# Shaping a minibinder for a HigA2-like protein

The target is a HigA2-like helix-turn-helix domain-containing protein from Halomonas: MSTASHTCHTDPSDPPPRRCPDLDVRDLEQRTRLMRIITRLIALSDLGNRDIARRAGLPMQKVSDLLAGRLEQLTIDELRTLRRTIDPELTSS

The starting design is an 85-residue minibinder: QELSLEELEELMAEAERLLSLELAFKYRDAHFEKIEKQLKEIRKMEKEGKSREEIRKAFREMLKFQREASPKSNKLFRKILRKNQ

Modelled complex:
Amino acid sequence: MSTASHTCHTDPSDPPPRRCPDLDVRDLEQRTRLMRIITRLIALSDLGNRDIARRAGLPMQKVSDLLAGRLEQLTIDELRTLRRTIDPELTSS
Amino acid sequence: QELSLEELEELMAEAERLLSLELAFKYRDAHFEKIEKQLKEIRKMEKEGKSREEIRKAFREMLKFQREASPKSNKLFRKILRKNQ
């Protein structure tokens, strides 16, 4: 009864992948590390949640999920987009 | 040369914000350290060829822990970042 085409949470609507999709440990390790990095960068930045969401092209709920530490609500691609959004080289003063 | 009352209040608020950030980071680091240990255990189970169901159970326990153990740090981070602009 589990699928994960765009999230690591259960989603019954898609065809099942070859293995348990919520068991991709390498993906989870990468997401965990990115969430730690991004959370720290956000907290040390002057950017508000709304500004971050707007620049990343993501719903504000995704930024809230990141700050809540909800690993299963964000994909690796979304986390990479968020990291790029708050990268000090790309942050405007 | 001396600070206005408003400037002093701003410095005190900033100091309180930085202290709250340090506390939030301590909770978040402890939380993620436990998650990292659980992921290492799951990776070891995969290498040892443990059953798919045992590995799935360990993974579900990790997700449950991630949700239940993070509310304190999440509440602090939301407080700190509540000033959305």

The site combines a nonpolar patch (target Leu23, Val25 and Leu28), a helical face bearing target Arg36, Thr39, Arg40 and Ala43, and a stretch from target Leu67 to Glu72 that offers backbone hydrogen bonds. The binder meets it with its second and third helices.

Nothing here has been measured: both structures and effects on binding come from a structure prediction model. Each round makes its changes to the best binder so far, called the working design.

Round 1. Together, the Arg67Lys and Leu81Val substitutions reduce predicted affinity for the target. In the binder's third helix, Arg67 forms a salt bridge with target Glu72 near the like charge of target Arg70, while Leu81 rests against target Ala43 and Leu67. The variant cannot be placed reliably, so its contacts offer no explanation. The starting sequence remains the working design.

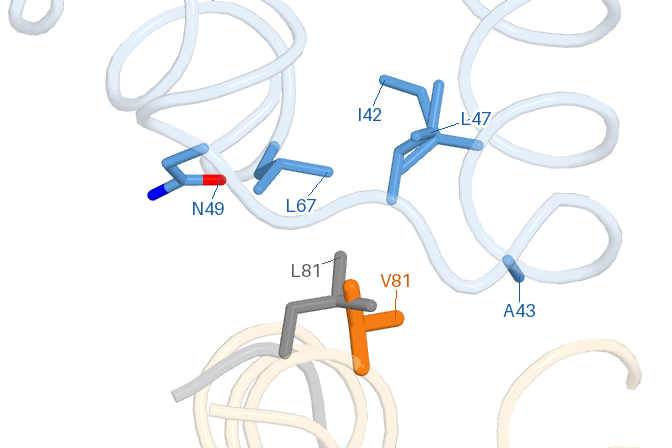
Leu81Val near target Ile42, Ala43 and Leu67, with the old side chain gray, the new one orange and target residues blue. Only one of the repeated predictions is pictured each time, with dashes for its possible hydrogen bonds; the text counts only contacts that most of the models share.

Round 2. For Leu39Ile, the model's output is impaired binding. Leu39, in the binder's second helix, lies against target Val25, Leu28 and Glu29. Isoleucine is just as large but branches closer to the backbone, so shape or helix stability may matter here. With no trustworthy arrangement of the new complex, that remains a guess. Leucine stays.

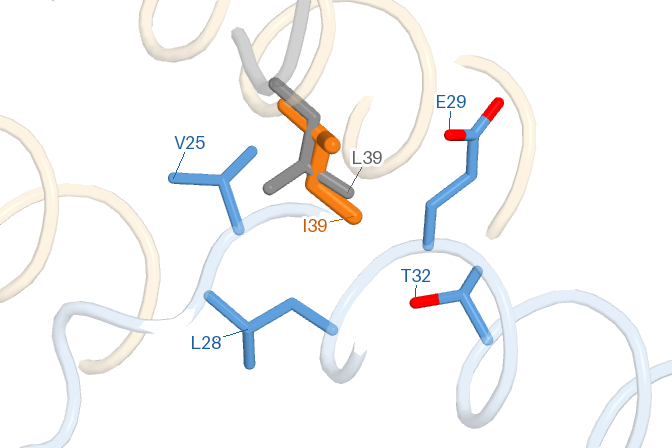
Leu39Ile beside target Val25, Leu28, Glu29 and Thr32.

Round 3. The Gln66Tyr variant's predicted affinity decreases. From the binder's third helix, Gln66 hydrogen-bonds to the backbone of target Gly69 and touches target Arg70 and Leu71. A rigid ring may fit this loop less well than a slim, flexible amide, although the model is unsure where the variant sits. The change is dropped.

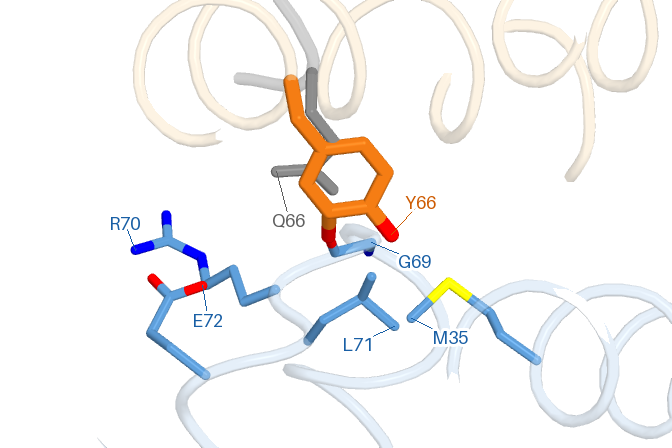
Gln66Tyr with target Gly69, Arg70, Leu71 and Glu72.

Round 4. The computed effect of Met12Lys with Leu63Tyr on binding is strongly favorable. Binder position 12, in the first helix, has no lasting target contact before or after. In the third helix, Leu63 only grazes target Glu72, whereas Tyr63 lies against target Asp22 and Glu72 and hydrogen-bonds to the Asp22 backbone. Tyrosine's reach and hydroxyl offer a plausible explanation, but neither change is tested alone. Both enter the working design.

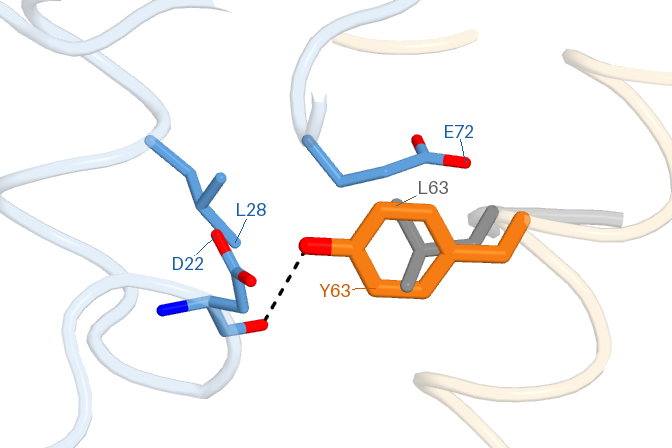
Leu63Tyr among target Asp22, Leu28 and Glu72.

Round 5. The model suggests that Phe59Leu with Tyr63Leu leaves affinity about where it was. At binder position 59, leucine keeps phenylalanine's contacts with target Leu23, Val25 and Leu28 and adds target Asp24. Binder Leu63 loses the hydrogen bond to target Asp22, but binder Glu68 gains a salt bridge with target Arg70. Such gains may offset the missing tyrosine. The working design is unchanged.

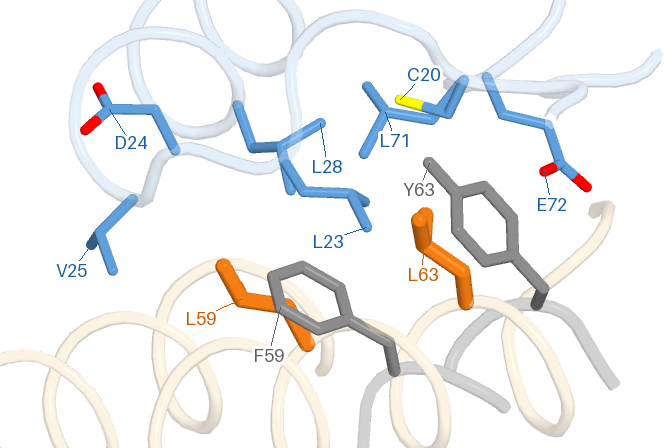
Phe59Leu and Tyr63Leu near target Leu23, Asp24, Val25, Leu28 and Glu72.

Round 6. The Asp29Met and Lys83Asn substitutions reduce predicted affinity. In the binder's second helix, Asp29 forms salt bridges with target Arg36 and Arg40, while uncharged methionine merely brushes target Arg36 and Thr39. Binder position 83 is at the fringe of the interface either way. Lost charge pairing is the likelier cause, and neither change is kept.

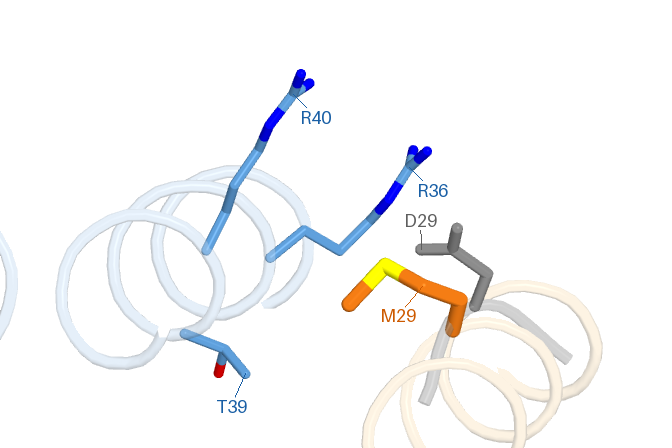
Asp29Met facing target Arg36, Thr39 and Arg40.

Round 7. Given Leu21Ala and Phe32Tyr, both in the second helix, the model returns impaired binding. Shortening binder Leu21 removes its contact with target Ala43. Binder Tyr32 touches the same target residues as phenylalanine: Thr32, Met35, Arg36 and Gly69. Salt bridges to target Arg40 and Glu72 also disappear elsewhere. Either lost packing or an awkwardly placed hydroxyl could be responsible, and the pair is set aside.

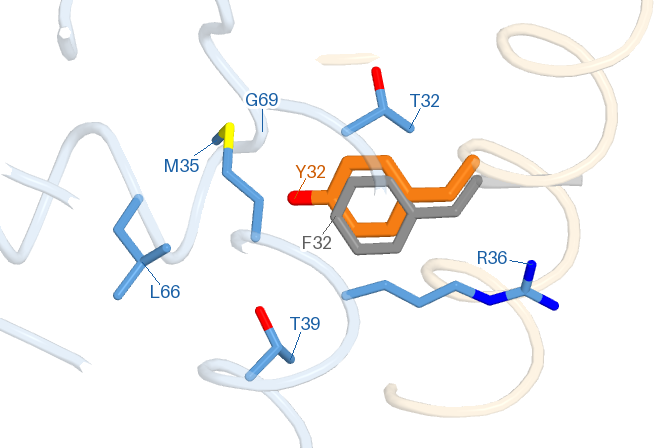
Phe32Tyr with target Thr32, Met35, Arg36 and Gly69.

Round 8. With Phe32Leu and Asn84Asp, the variant's predicted affinity is maintained. Binder Leu32 still meets target Thr32 and Arg36 but no longer reaches target Met35 or Gly69. Near the binder's end, position 84 gives up a glancing contact with target Gly48. A smaller nonpolar side chain seems tolerable at 32, at least in this pairing, but neither change is adopted.

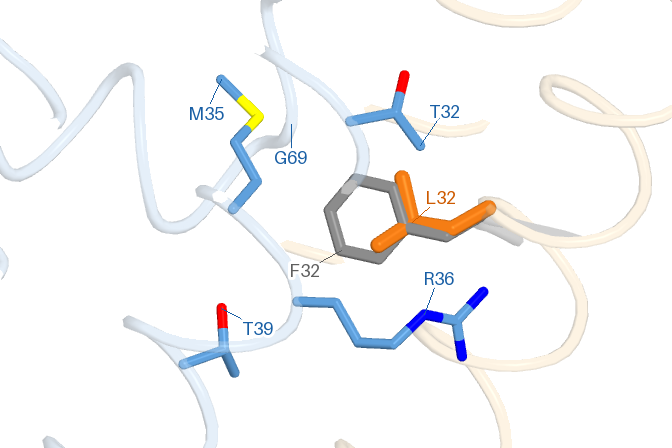
Phe32Leu beside target Thr32, Met35, Arg36 and Gly69.

Round 9. The modelled effect of Leu18Lys with Asn74Asp on binding is favorable. Binder position 18, in the first helix, stays off the interface. In the third helix, Asp74 keeps asparagine's contact with target Ala68 and adds a salt bridge to target Arg70, though binder Arg67 loses its bridge to target Glu72. Adding a complementary charge with little change in shape probably helps, but Lys18 may contribute too. Both are carried forward.

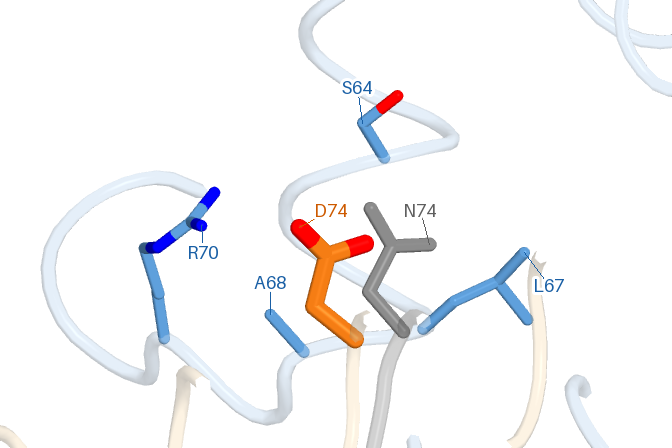
Asn74Asp near target Leu67, Ala68 and Arg70.

Round 10. The model suggests that Phe25Asp leaves affinity far lower than before. Phe25, in the binder's second helix, covers target Thr39, Arg40 and Ala43. Aspartate still touches target Ala43 and gains a salt bridge with target Arg40, but contact with target Thr39 goes, as does binder Arg28's hydrogen bond to it. A new charge pair apparently cannot replace the ring's broad nonpolar surface. Phenylalanine stays.

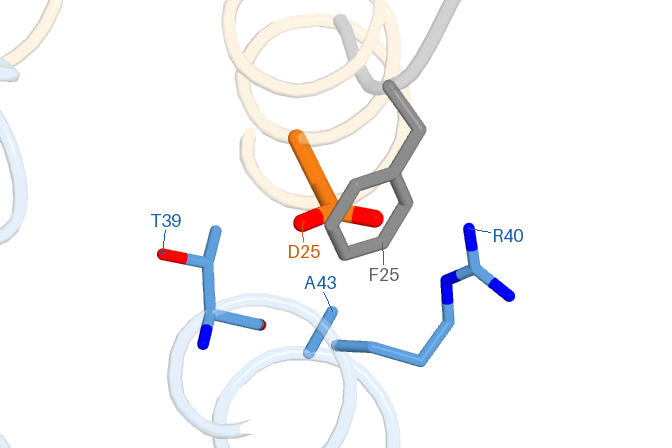
Phe25Asp facing target Thr39, Arg40 and Ala43.

Round 11. The Arg60Phe and Phe77Gly substitutions, both in the third helix, reduce predicted affinity. Binder position 60 has no stable contact in either form. Binder Phe77 leans on target Thr39 and Leu67, and glycine leaves that space empty. Binder Ser70 and Asp74 also let go of target Ala68, perhaps because glycine loosens the helix. New contacts from binder Arg56 to the target's N-terminal region do not appear to compensate, and both changes are discarded.

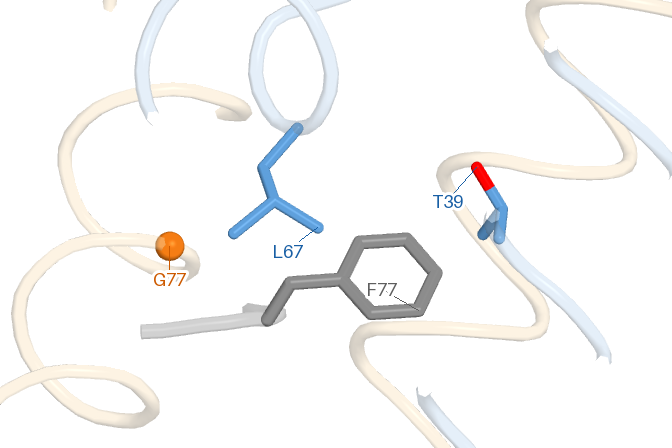
Phe77Gly beside target Thr39 and Leu67.

Round 12. For Tyr63Arg with Arg67Met, the model's output is severely impaired binding. Binder Tyr63 touches target Asp22 and Glu72 and hydrogen-bonds to the former's backbone. Arginine might seem suited to these acidic neighbors, yet it settles on neither. Binder position 67 has no persistent contact before or after, making the lost tyrosine the stronger suspect. The working design stands.

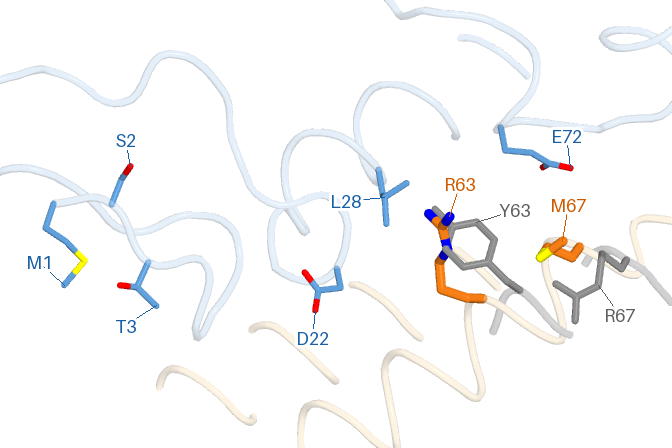
Tyr63Arg and Arg67Met with target Asp22, Leu28 and Glu72.

Round 13. With Asp29Ser and Tyr63Phe, the variant's predicted affinity decreases sharply. Serine lacks the charge that binder Asp29 offers target Arg36 and Arg40, and phenylalanine lacks the hydroxyl that binder Tyr63 can offer the backbone of target Asp22. Either loss could matter, but the model finds no dependable placement to inspect. Neither change is kept.

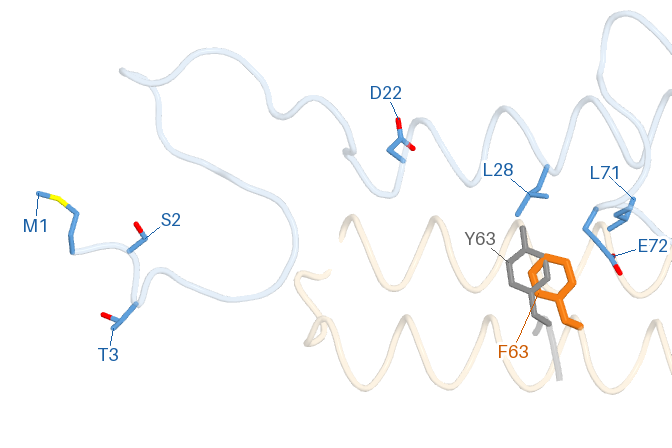
Tyr63Phe near target Asp22, Leu28, Leu71 and Glu72.

Round 14. The computed effect of Arg17Asn on binding is favorable. This position in the binder's first helix has no lasting target contact with either side chain. Elsewhere, binder Phe25, Glu33 and Ile35 gain packing against target Ile42, Arg36 and Thr32 respectively, while binder Arg28 loses hydrogen bonds to target Thr39 and Leu66. The benefit seems indirect, and the contacts do not clearly explain it. Asn17 joins the working design.

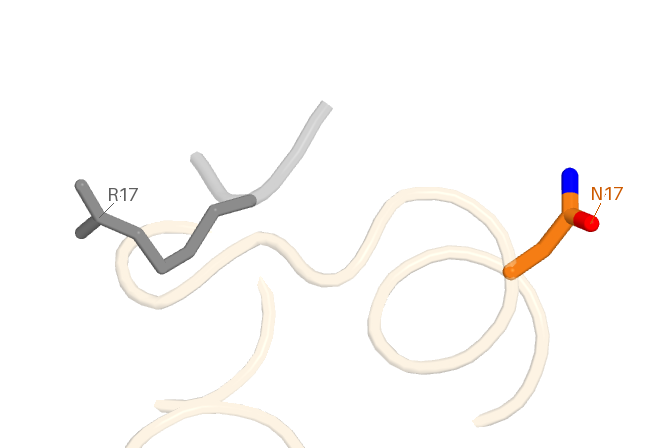
Arg17Asn, with the old binder laid onto the new pose and no target residue close enough to draw.

Round 15. The model suggests that Gln66Arg leaves affinity much lower than before. Binder Gln66 now sits against target Gly69 and Arg70 and hydrogen-bonds to the backbone of target Leu71. Arginine touches that leucine and forms a salt bridge with target Glu72, but the binder shifts, and its Tyr63 loses the hydrogen bond to target Asp22. As with tyrosine in round 3, a larger side chain may simply fit poorly here. Glutamine stays.

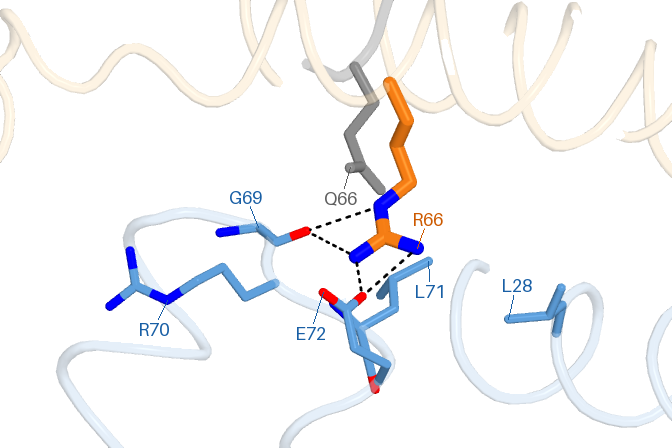
Gln66Arg among target Gly69, Arg70, Leu71 and Glu72.

Round 16. The Arg28Gln substitution is roughly neutral for predicted affinity. In the binder's second helix, Arg28 rests on target Leu67, whereas glutamine touches and hydrogen-bonds to target Thr39. The binder moves, with its Phe25 trading contact with target Ile42 for target Arg40. Gains and losses appear to balance, and the working design keeps arginine.

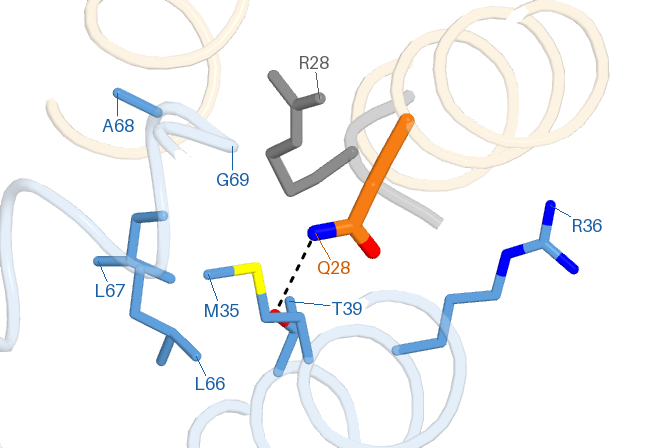
Arg28Gln near target Thr39, Leu66 and Leu67.

Round 17. Given Glu33Asp, the model returns essentially unaltered binding. Glu33, in the binder's second helix, both lies against target Arg36 and forms a salt bridge with it. The shorter aspartate gives up the packing but preserves the bridge, suggesting that charge matters more than length here. Glutamate is retained.

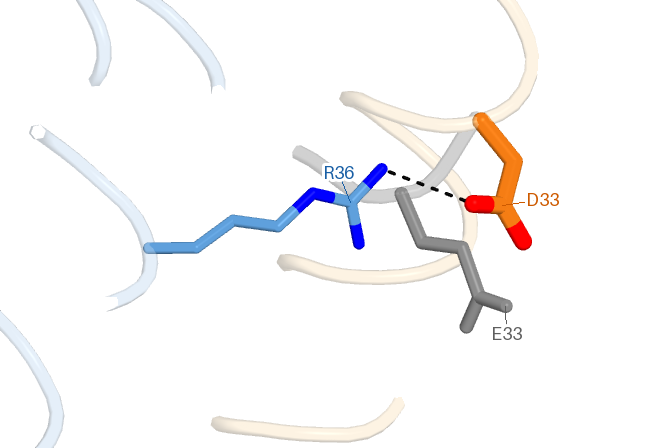
Glu33Asp beside target Arg36.

Round 18. With Ser70Ala and Ser73Ile, the variant's predicted affinity decreases. These serines in the binder's third helix hydrogen-bond to the backbone of target Ala68 and Leu67 respectively. Both replacements touch target Ala68, but neither side chain can form a hydrogen bond. This stretch of backbone probably prefers polar partners, although the two changes cannot be judged separately. Both serines stay.

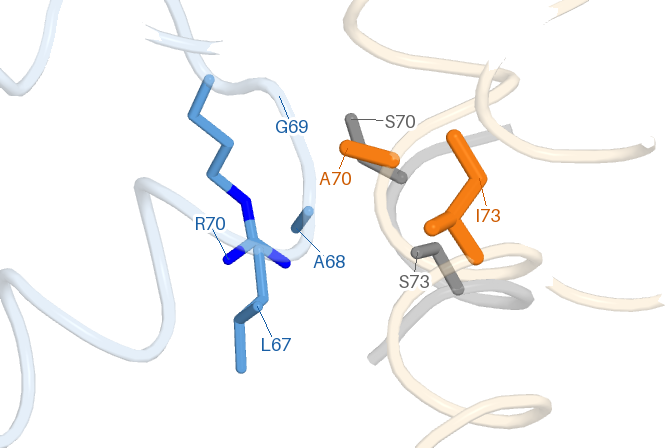
Ser70Ala and Ser73Ile along target Leu67, Ala68, Gly69 and Arg70.

Round 19. The modelled effect of Glu33Val on binding is strongly detrimental. Valine scarcely reaches target Arg36 and cannot replace glutamate's salt bridge to it, and binder Asp29 also loses its bridge to target Arg40. Since aspartate is tolerated at 33, the missing negative charge is the likely cause. The change is dropped.

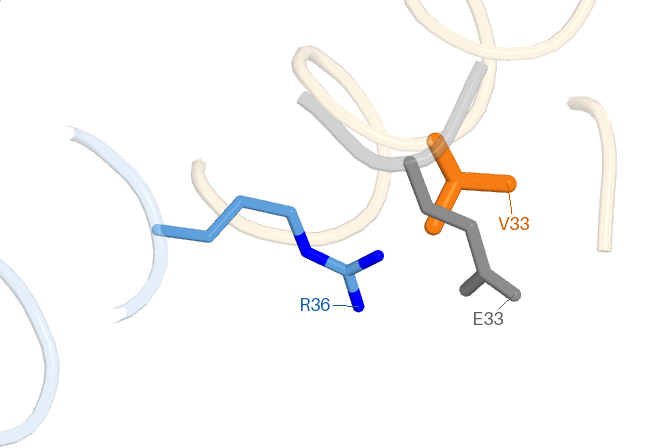
Glu33Val beside target Arg36.

The best design overall is the one from round 14, which carries Met12Lys, Arg17Asn, Leu18Lys, Leu63Tyr and Asn74Asp. Its interface is confidently modelled, and it is predicted to bind far better than the starting design.

Its sequence is: QELSLEELEELKAEAENKLSLELAFKYRDAHFEKIEKQLKEIRKMEKEGKSREEIRKAFREMYKFQREASPKSDKLFRKILRKNQ

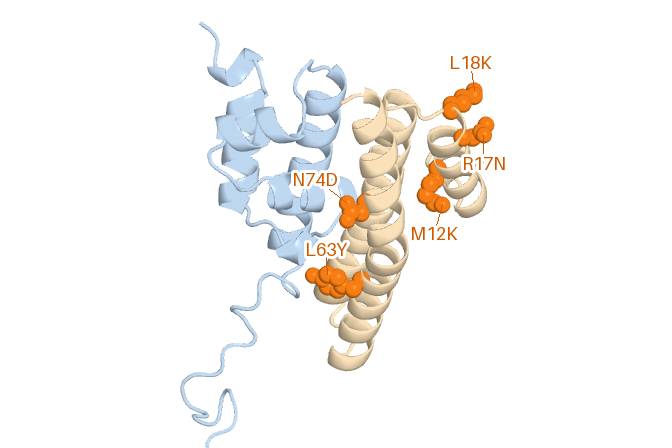
The final complex, with the target pale blue, the binder pale orange and side chains that differ from the start as orange spheres.

So what does this target want from a binder? The predictions favor acidic side chains opposite its arginines: binder Asp29 for target Arg36 and Arg40, glutamate or aspartate at binder position 33 for target Arg36, and binder Asp74 for target Arg70. The evidence is cleanest at 33, where the changes are tested alone.

They also favor well-fitted nonpolar packing, with binder Phe25 over target Thr39 and Ala43, binder Leu39 against target Val25 and Leu28, and probably binder Phe77 on target Leu67. At binder positions 32 and 59, paired changes suggest that either phenylalanine or leucine can serve.

Along the target's exposed backbone, the model prefers hydrogen-bonding side chains: binder Gln66, the Ser70 and Ser73 pair, and Tyr63 reaching toward target Asp22. That tyrosine is not indispensable, since leucine does about as well when accompanied by Phe59Leu.

The predictions argue against adding bulk at binder position 66, using isoleucine at 39, removing the acids that face target Arg36, or trading the ring at binder position 25 for aspartate. Both Phe25Asp and Gln66Arg gain a salt bridge and still lose heavily in predicted affinity, so a new charge looks most promising where it preserves the fit already there.